User: What surface does this antibody Fv cover on its target, a DUF2250 domain-containing protein from Nanoarchaeota?

Target: MKDEEIKLLAKLLSTDPDYLKIMEHLKIANVDYIKNINKYTKIDIDKIQKIILELLDLKIVEEVHLKTVKRTTARLKKQFQVRMHHTYYRLTNLGKLVYRYLRDSK

Starting Fv: VH: QITLKESGPTLVKPTQTLTLTCTVSGFSLTSSGVNWIRQPPGKALEWLGVIWSSGDTDYNAAFMSRLTITKDNSKNQVVLTMNNMDPVDTATYYCARNLSDSEFLWFDYWGQGTLVTVSS VL: DIQMTQSPSSLSASVGDRVTITCKASQDIAQILAWYQQKPGKAPKLLIYDARRRHTGVPDRFSGSGYGTDFTFTISSLQPEDIATYFCQQALDYPATFGQGTKLEIK

Predicted structure:
Amino acid sequence: MKDEEIKLLAKLLSTDPDYLKIMEHLKIANVDYIKNINKYTKIDIDKIQKIILELLDLKIVEEVHLKTVKRTTARLKKQFQVRMHHTYYRLTNLGKLVYRYLRDSK
Amino acid sequence: QITLKESGPTLVKPTQTLTLTCTVSGFSLTSSGVNWIRQPPGKALEWLGVIWSSGDTDYNAAFMSRLTITKDNSKNQVVLTMNNMDPVDTATYYCARNLSDSEFLWFDYWGQGTLVTVSS
Amino acid sequence: DIQMTQSPSSLSASVGDRVTITCKASQDIAQILAWYQQKPGKAPKLLIYDARRRHTGVPDRFSGSGYGTDFTFTISSLQPEDIATYFCQQALDYPATFGQGTKLEIK
Repeated sequence: MKDEEIKLLAKLLSTDPDYLKIMEHLKIANVDYIKNINKYTKIDIDKIQKIILELLDLKIVEEVHLKTVKRTTARLKKQFQVRMHHTYYRLTNLGKLVYRYLRDSK
Repeated sequence: QITLKESGPTLVKPTQTLTLTCTVSGFSLTSSGVNWIRQPPGKALEWLGVIWSSGDTDYNAAFMSRLTITKDNSKNQVVLTMNNMDPVDTATYYCARNLSDSEFLWFDYWGQGTLVTVSS
Repeated sequence: DIQMTQSPSSLSASVGDRVTITCKASQDIAQILAWYQQKPGKAPKLLIYDARRRHTGVPDRFSGSGYGTDFTFTISSLQPEDIATYFCQQALDYPATFGQGTKLEIK
């Protein structure tokens, strides 16, 4: 993962603070689904859907299937509290690096 | 001065539950996360889990089914509970503070560690 | 899990020598790597984080470098008090994982 690529992606995502808000939530939650992202960020569901698609295309976020995901972080989430009927998203390793740069450079 | 200190039993029988307490000083559990890390004799350190300032936890998946980390902010105590102990769990157990300005796990201050032996 | 492999497992050097320890990650971890010192009978101590940043109070003879999978820790001029075991640790992905350690002795 090249430092210049991380900086470029962070610049692209700095144009709207909602990118950082969603990425920050996913960093804290480890993995989450769109309705819960809406609950905590207060960003409109339609906008979250659009941002998530953009982040998937940039490989900053990935889809996760819960049967292969171990819950290692979560606000109030325990193994048996995981909601199996939702599509879950998490930051990729590239996503974590871009998030740190974007947060630190505001 | 930042300090962490592990306390609890040093000998546990197989199948028993281990409870260790980390007592912290010089920082607030409301501002920093605390980790548990162990080292089996002659082997690499193993990260067990973290409790964040918020009370949220993260666990190493290899231990998640039998591991619980809790805290009491007012008592400056973090508690590790590990069920169904086995002789392979014999190790020195450490608690360590997470570097407060990072989202990555950097262990900036460690306790002295406590050796826990699991045998019949 | 990301595996961390250290080399060498032990080494012996004289006071004043330049000492180099290497650490290899099983996958790209960018610069998200730390180095720790553990003296016999003592708690581990954070020396280097983010591959090359010294933690507060760490002497400047201790340094780190690397990006991606290959990392180096250097003591520029070995001192008697540097007898310890040194560990690398990655923090990019859960679980945090450690190298097996390098035991450093004085000749």

Reply: It covers a largely basic helical patch, where K27, N93, K96, R100 and R103 accompany the hydrophobic L97. It also reaches M1 and the stretch from K70 to R75. Target residues have no prefix, while binder residues carry H: or L: for the heavy or light chain, each numbered sequentially. All structures and binding effects here are computed, not measured.

Each variant is compared with the template, the best design so far, which is initially the starting Fv.

User: L:A30 in CDR-L1 rests against L97. What is the predicted consequence of swapping A to V at position L:30?

Reply: Binding is predicted to weaken, so alanine stays. The variant has no reliable pose, but a plausible reading is that the space beside L97 suits a methyl group better than a branched side chain.

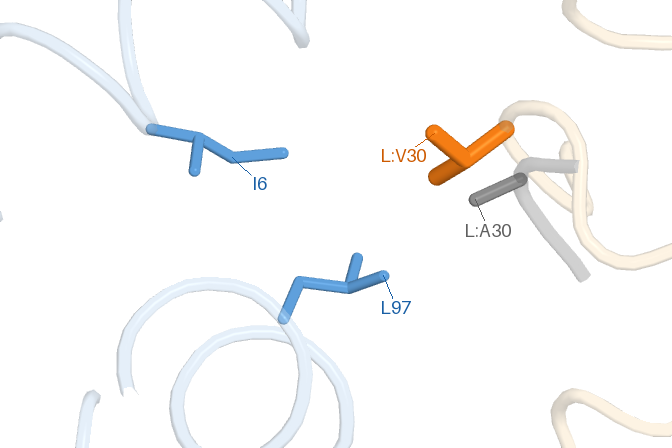
A to V at position L:30, with the old side chain in gray, the new one in orange, and target residues I6 and L97 in blue. Throughout, dashed lines are the polar contacts of just the one model drawn; the description keeps to bonds found in a majority of the models.

User: H:N98 in CDR-H3 has no steady contact with the target. Does N to I at position H:98 give a stronger or weaker predicted binder?

Reply: Neither; it is predicted to bind about equally, and the template stands. Isoleucine makes no steady contact either, but the pose shifts. H:Y59 meets K70, and H:M64 and H:L67 form backbone hydrogen bonds to it, while L:L92 loses its backbone bond to K96. These changes may offset each other.

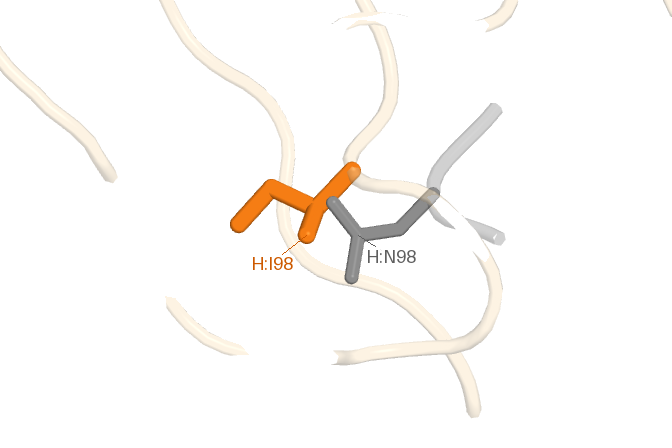
N to I at position H:98, with no target residue near enough to draw.

User: L:D50 in CDR-L2 forms a salt bridge with R100. Is modelled binding impaired by D to P at position L:50?

Reply: Yes, modelled binding is impaired, and no dependable pose emerges. Proline removes the charge that pairs with R100 and restricts the backbone, and either could contribute. Aspartate stays.

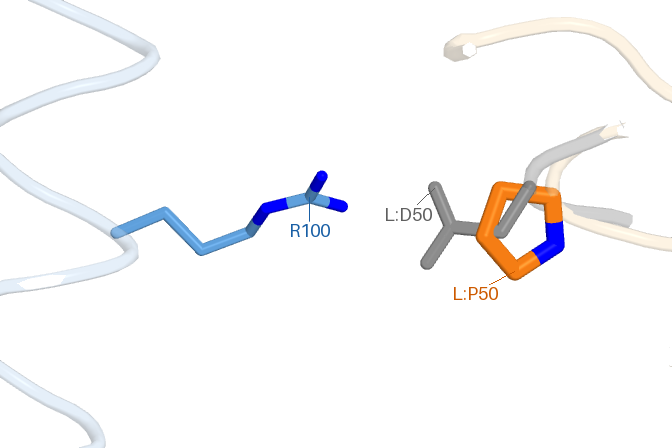
D to P at position L:50, overlaid on the template's pose beside target R100.

User: H:D58 in CDR-H2 touches T73 and hydrogen-bonds to it. With D to E at position H:58, is the variant expected to bind more tightly or more loosely?

Reply: More tightly, by prediction, so it becomes the template. The pose shifts, and glutamate forms a salt bridge with R90 on a target strand, probably helped by its longer reach. H:D56 now lies against N30, H:E103 against Y99 and H:F104 against L97. The packing of H:E103 against R100 and the backbone bond from L:L92 to K96 are lost.

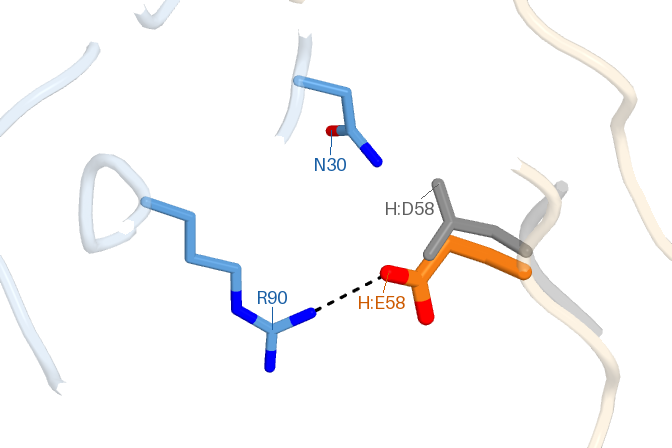
D to E at position H:58 near target N30 and R90, with the old binder overlaid on the new pose.

User: On this template, H:N98 still lacks a steady target contact. With N to I at position H:98, does the modelled Fv hold on as well as before?

Reply: Yes, and it is predicted to hold on better, so the swap joins the template. Isoleucine has no steady partner on the target, but H:D101 gains a salt bridge with K27. The effect may run through the shape of CDR-H3, and it shows that a swap's value can depend on its background.

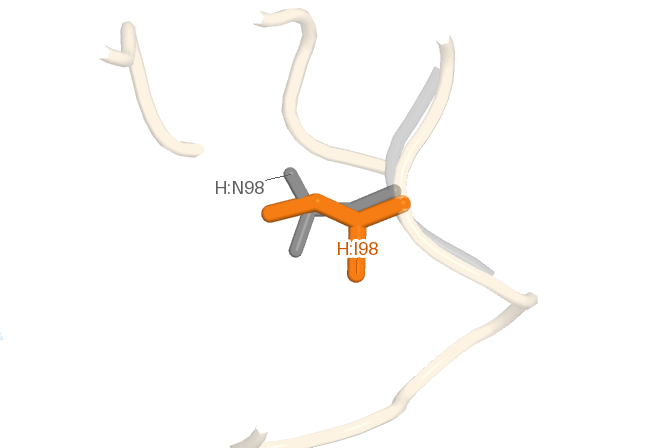
N to I at position H:98, with no target residue within drawing range.

User: H:D56 in CDR-H2 lies against N30 and hydrogen-bonds to it. Does D to Y at position H:56 make a better or worse predicted binder?

Reply: A far better one in the predictions, and it becomes the template. Tyrosine lies against the loop residues N30 and V31 and hydrogen-bonds to R90. H:S54 gains a hydrogen bond to N30 as H:E58 loses its own, and H:E103 gains a backbone bond to K96. The ring likely covers surface that aspartate cannot, while its hydroxyl still offers a polar partner.

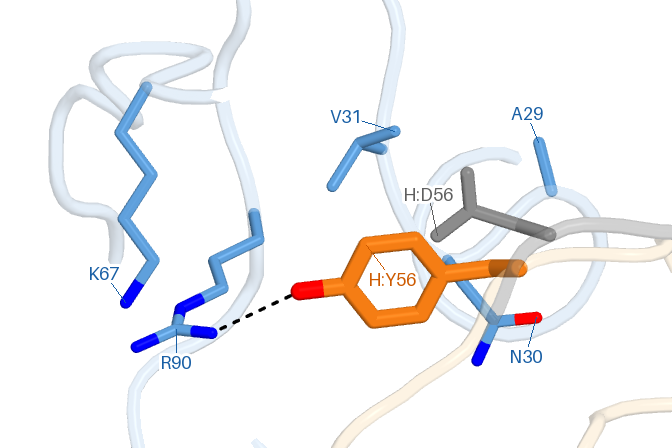
D to Y at position H:56, among target A29, N30, V31, K67 and R90.

User: L:L92 in CDR-L3 nestles against M1, N93 and L97. What does L to I at position L:92 do to predicted binding?

Reply: Predicted binding becomes much weaker, so leucine stays. There is no trustworthy pose to explain why. Since both residues are hydrophobic and equal in size, shape probably matters: isoleucine branches nearer the backbone.

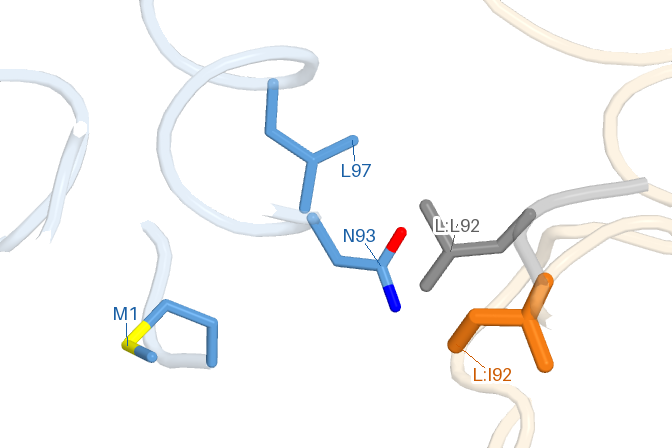
L to I at position L:92, with target M1, N93 and L97.

User: L:A30 still touches L97. Which describes A to I at position L:30, a stronger or a weaker predicted binder?

Reply: A much weaker predicted binder, and the swap is dropped. Isoleucine touches K2 instead of L97. L:D28 loses its packing and hydrogen bond with M1, and L:Y67 loses its bond to the backbone of D3. The added bulk seems to disturb the fit against the target's N-terminus.

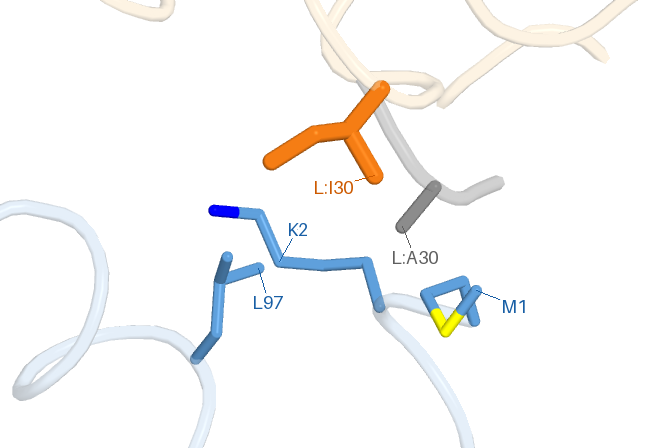
A to I at position L:30, with target M1, K2 and L97.

User: H:E103 in CDR-H3 contacts K27, K96 and Y99, with a backbone hydrogen bond to K96 and a salt bridge to R103. Does E to T at position H:103 impair computed binding?

Reply: Yes, computed binding suffers, so glutamate stays. Threonine still touches K27 and K96 but gives up Y99, the backbone bond and the salt bridge. It probably lacks both the reach and the charge for this site.

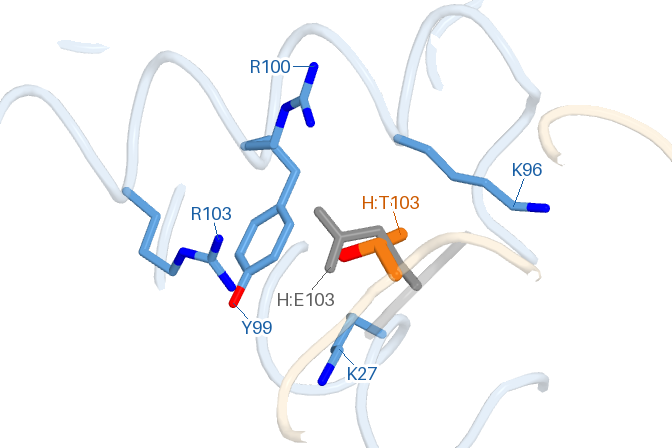
E to T at position H:103, with target K27, K96, Y99, R100 and R103.

User: L:D50 still pairs with R100. Is D to L at position L:50 expected to make binding tighter or looser?

Reply: Binding is expected to be far looser, with no convincing pose, and the template is unchanged. Leucine branches much as aspartate does, but likely leaves R100 without a charged partner.

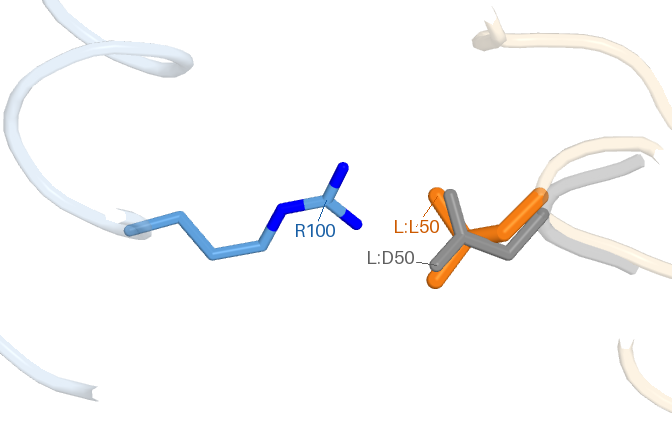
D to L at position L:50, overlaid on the template's pose near target R100.

User: At that same salt bridge, does the variant with D to T at position L:50 hold on as well as the template in the predictions?

Reply: No, its predicted hold is much poorer, and its placement is uncertain. A small polar side chain apparently cannot replace the carboxylate facing R100, so aspartate remains.

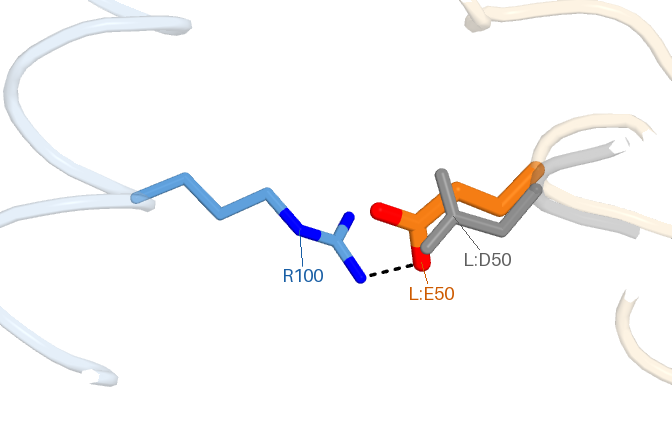
D to E at position L:50, beside target R100.

User: The swap that comes before threonine is D to E at position L:50, which also replaces the aspartate paired with R100. Is that variant predicted to hold on as well as the template?

Reply: No, it is predicted to hold on less well and is not kept. Glutamate retains the salt bridge and also lies against R100, so the contacts alone do not explain the drop. Its extra length may make the pairing less comfortable.

User: How then does D to T at position L:50 rank as a predicted binder, better or worse?

Reply: Far worse than the template by prediction, where glutamate is plainly worse. That difference suggests that charge matters most opposite R100, with length refining the fit.

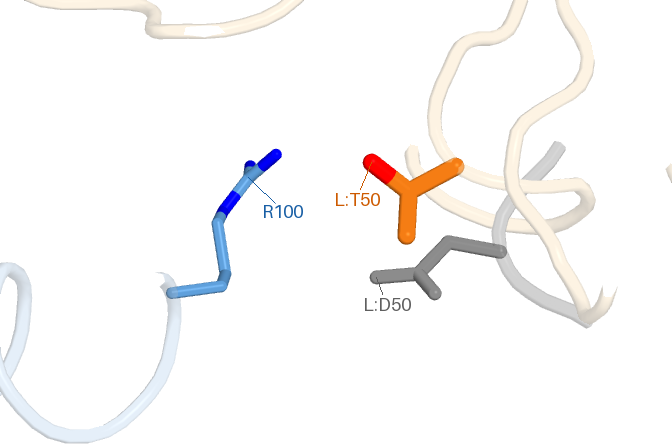
D to T at position L:50, beside target R100.

User: H:E103 keeps its contacts with K27, K96, Y99 and R103. What consequence does E to Q at position H:103 have for modelled binding?

Reply: Modelled binding weakens, and glutamate is retained. Glutamine touches K27 and K96 but loses Y99, the backbone bond to K96 and the bridge to R103. H:S54 also loses its bond to the backbone of A29. As glutamine matches glutamate in length, the missing charge is the likely cause, as it may be for threonine.

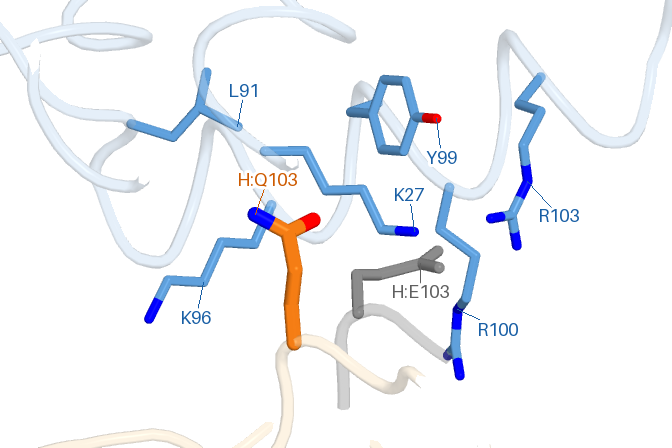
E to Q at position H:103, with target K27, K96, Y99, R100 and R103.

User: L:D93 in CDR-L3 touches and hydrogen-bonds to the target's N93. Is the variant with D to L at position L:93 a stronger or weaker predicted binder?

Reply: A much weaker one in the predictions, with no reliable pose, so aspartate stays. Leucine's side chain cannot hydrogen-bond, which probably makes it a poor neighbor for the amide of N93.

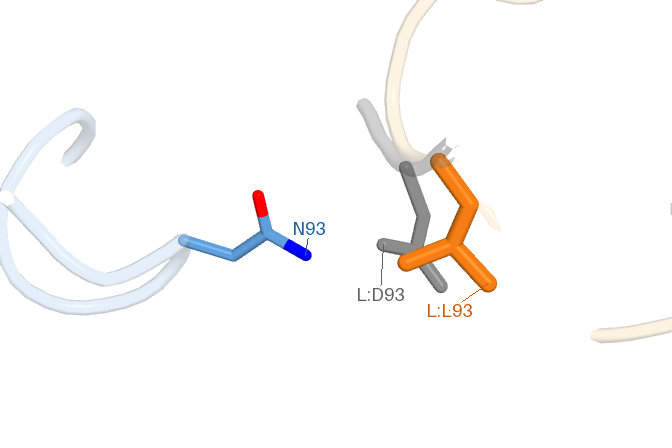
D to L at position L:93, beside target N93.

User: L:L92 sits against M1, N93 and L97. Is predicted binding impaired by L to N at position L:92?

Reply: Yes, the predicted loss is large, and leucine remains. Asparagine hydrogen-bonds to N93, including through the backbone, but loses leucine's packing. H:F104 and L:I32 gain contact with N93, and H:E103 with R100. However, hydrogen bonds disappear between H:S54 and A29, H:Y56 and R90, and H:D101 and K27. The new contacts apparently cannot make up for a well-fitted hydrophobic side chain.

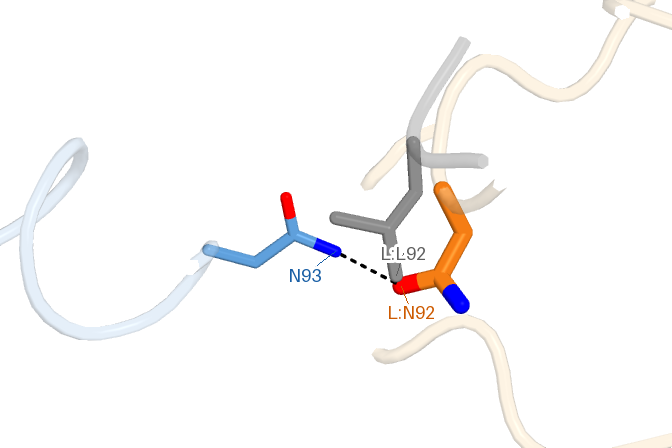
L to N at position L:92 near target N93, with the old binder overlaid on the new pose.

User: H:F104 in CDR-H3 lies against K96, L97 and R100. With F to L at position H:104, should we expect tighter or looser binding?

Reply: Far looser binding is expected, and phenylalanine stays. The variant cannot be placed with confidence. The broad ring probably spans L97 and the aliphatic stems of K96 and R100 in a way leucine cannot.

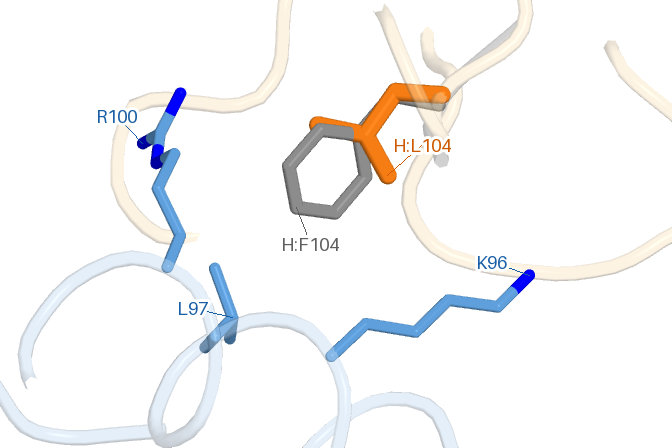
F to L at position H:104, overlaid on the template's pose with target K96, L97 and R100.

User: H:W52 in CDR-H2 rests on N30. After W to F at position H:52, does the modelled Fv hold on as well?

Reply: No, it is predicted to hold on less well, so tryptophan is kept. Phenylalanine still touches N30, but H:E103 loses its backbone bond to K96. The larger ring may help support the neighboring CDR-H3.

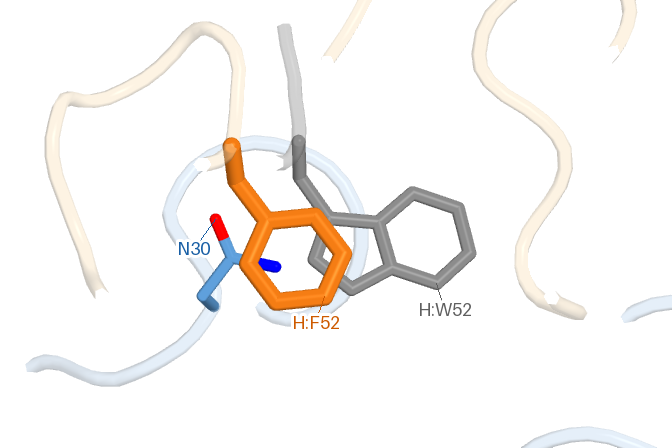
W to F at position H:52, beside target N30.

User: Which design ranks best overall?

Reply: The one combining D to E at position H:58, N to I at position H:98 and D to Y at position H:56. It is predicted to bind far better than the start, with a confidently modelled interface.

Final Fv: VH: QITLKESGPTLVKPTQTLTLTCTVSGFSLTSSGVNWIRQPPGKALEWLGVIWSSGYTEYNAAFMSRLTITKDNSKNQVVLTMNNMDPVDTATYYCARILSDSEFLWFDYWGQGTLVTVSS VL: DIQMTQSPSSLSASVGDRVTITCKASQDIAQILAWYQQKPGKAPKLLIYDARRRHTGVPDRFSGSGYGTDFTFTISSLQPEDIATYFCQQALDYPATFGQGTKLEIK

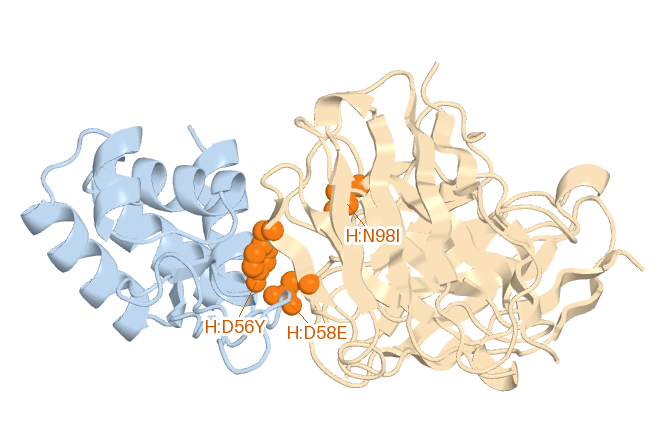
The whole final complex, with the target in pale blue, the binder in pale orange and the side chains that differ from the start as orange spheres.

User: What does this target want from a binder?

Reply: The predictions favor acids facing its basic residues: aspartate at L:50 for R100, glutamate at H:103 for R103, and glutamate at H:58 for R90. Aspartate is also preferred to leucine at L:93, beside N93.

Around L97, they favor closely fitted hydrophobic side chains, namely alanine at L:30, leucine at L:92 and phenylalanine at H:104. At the loop bearing N30 and V31, they favor large aromatics, with tryptophan at H:52 and especially tyrosine at H:56. Isoleucine at H:98 appears to help indirectly once H:E58 is present.

They argue against neutralizing those acids, lengthening L:50, enlarging L:30, reshaping L:92 or making it polar, and shrinking H:52 or H:104. Even swaps that look conservative can carry a large predicted cost on this surface.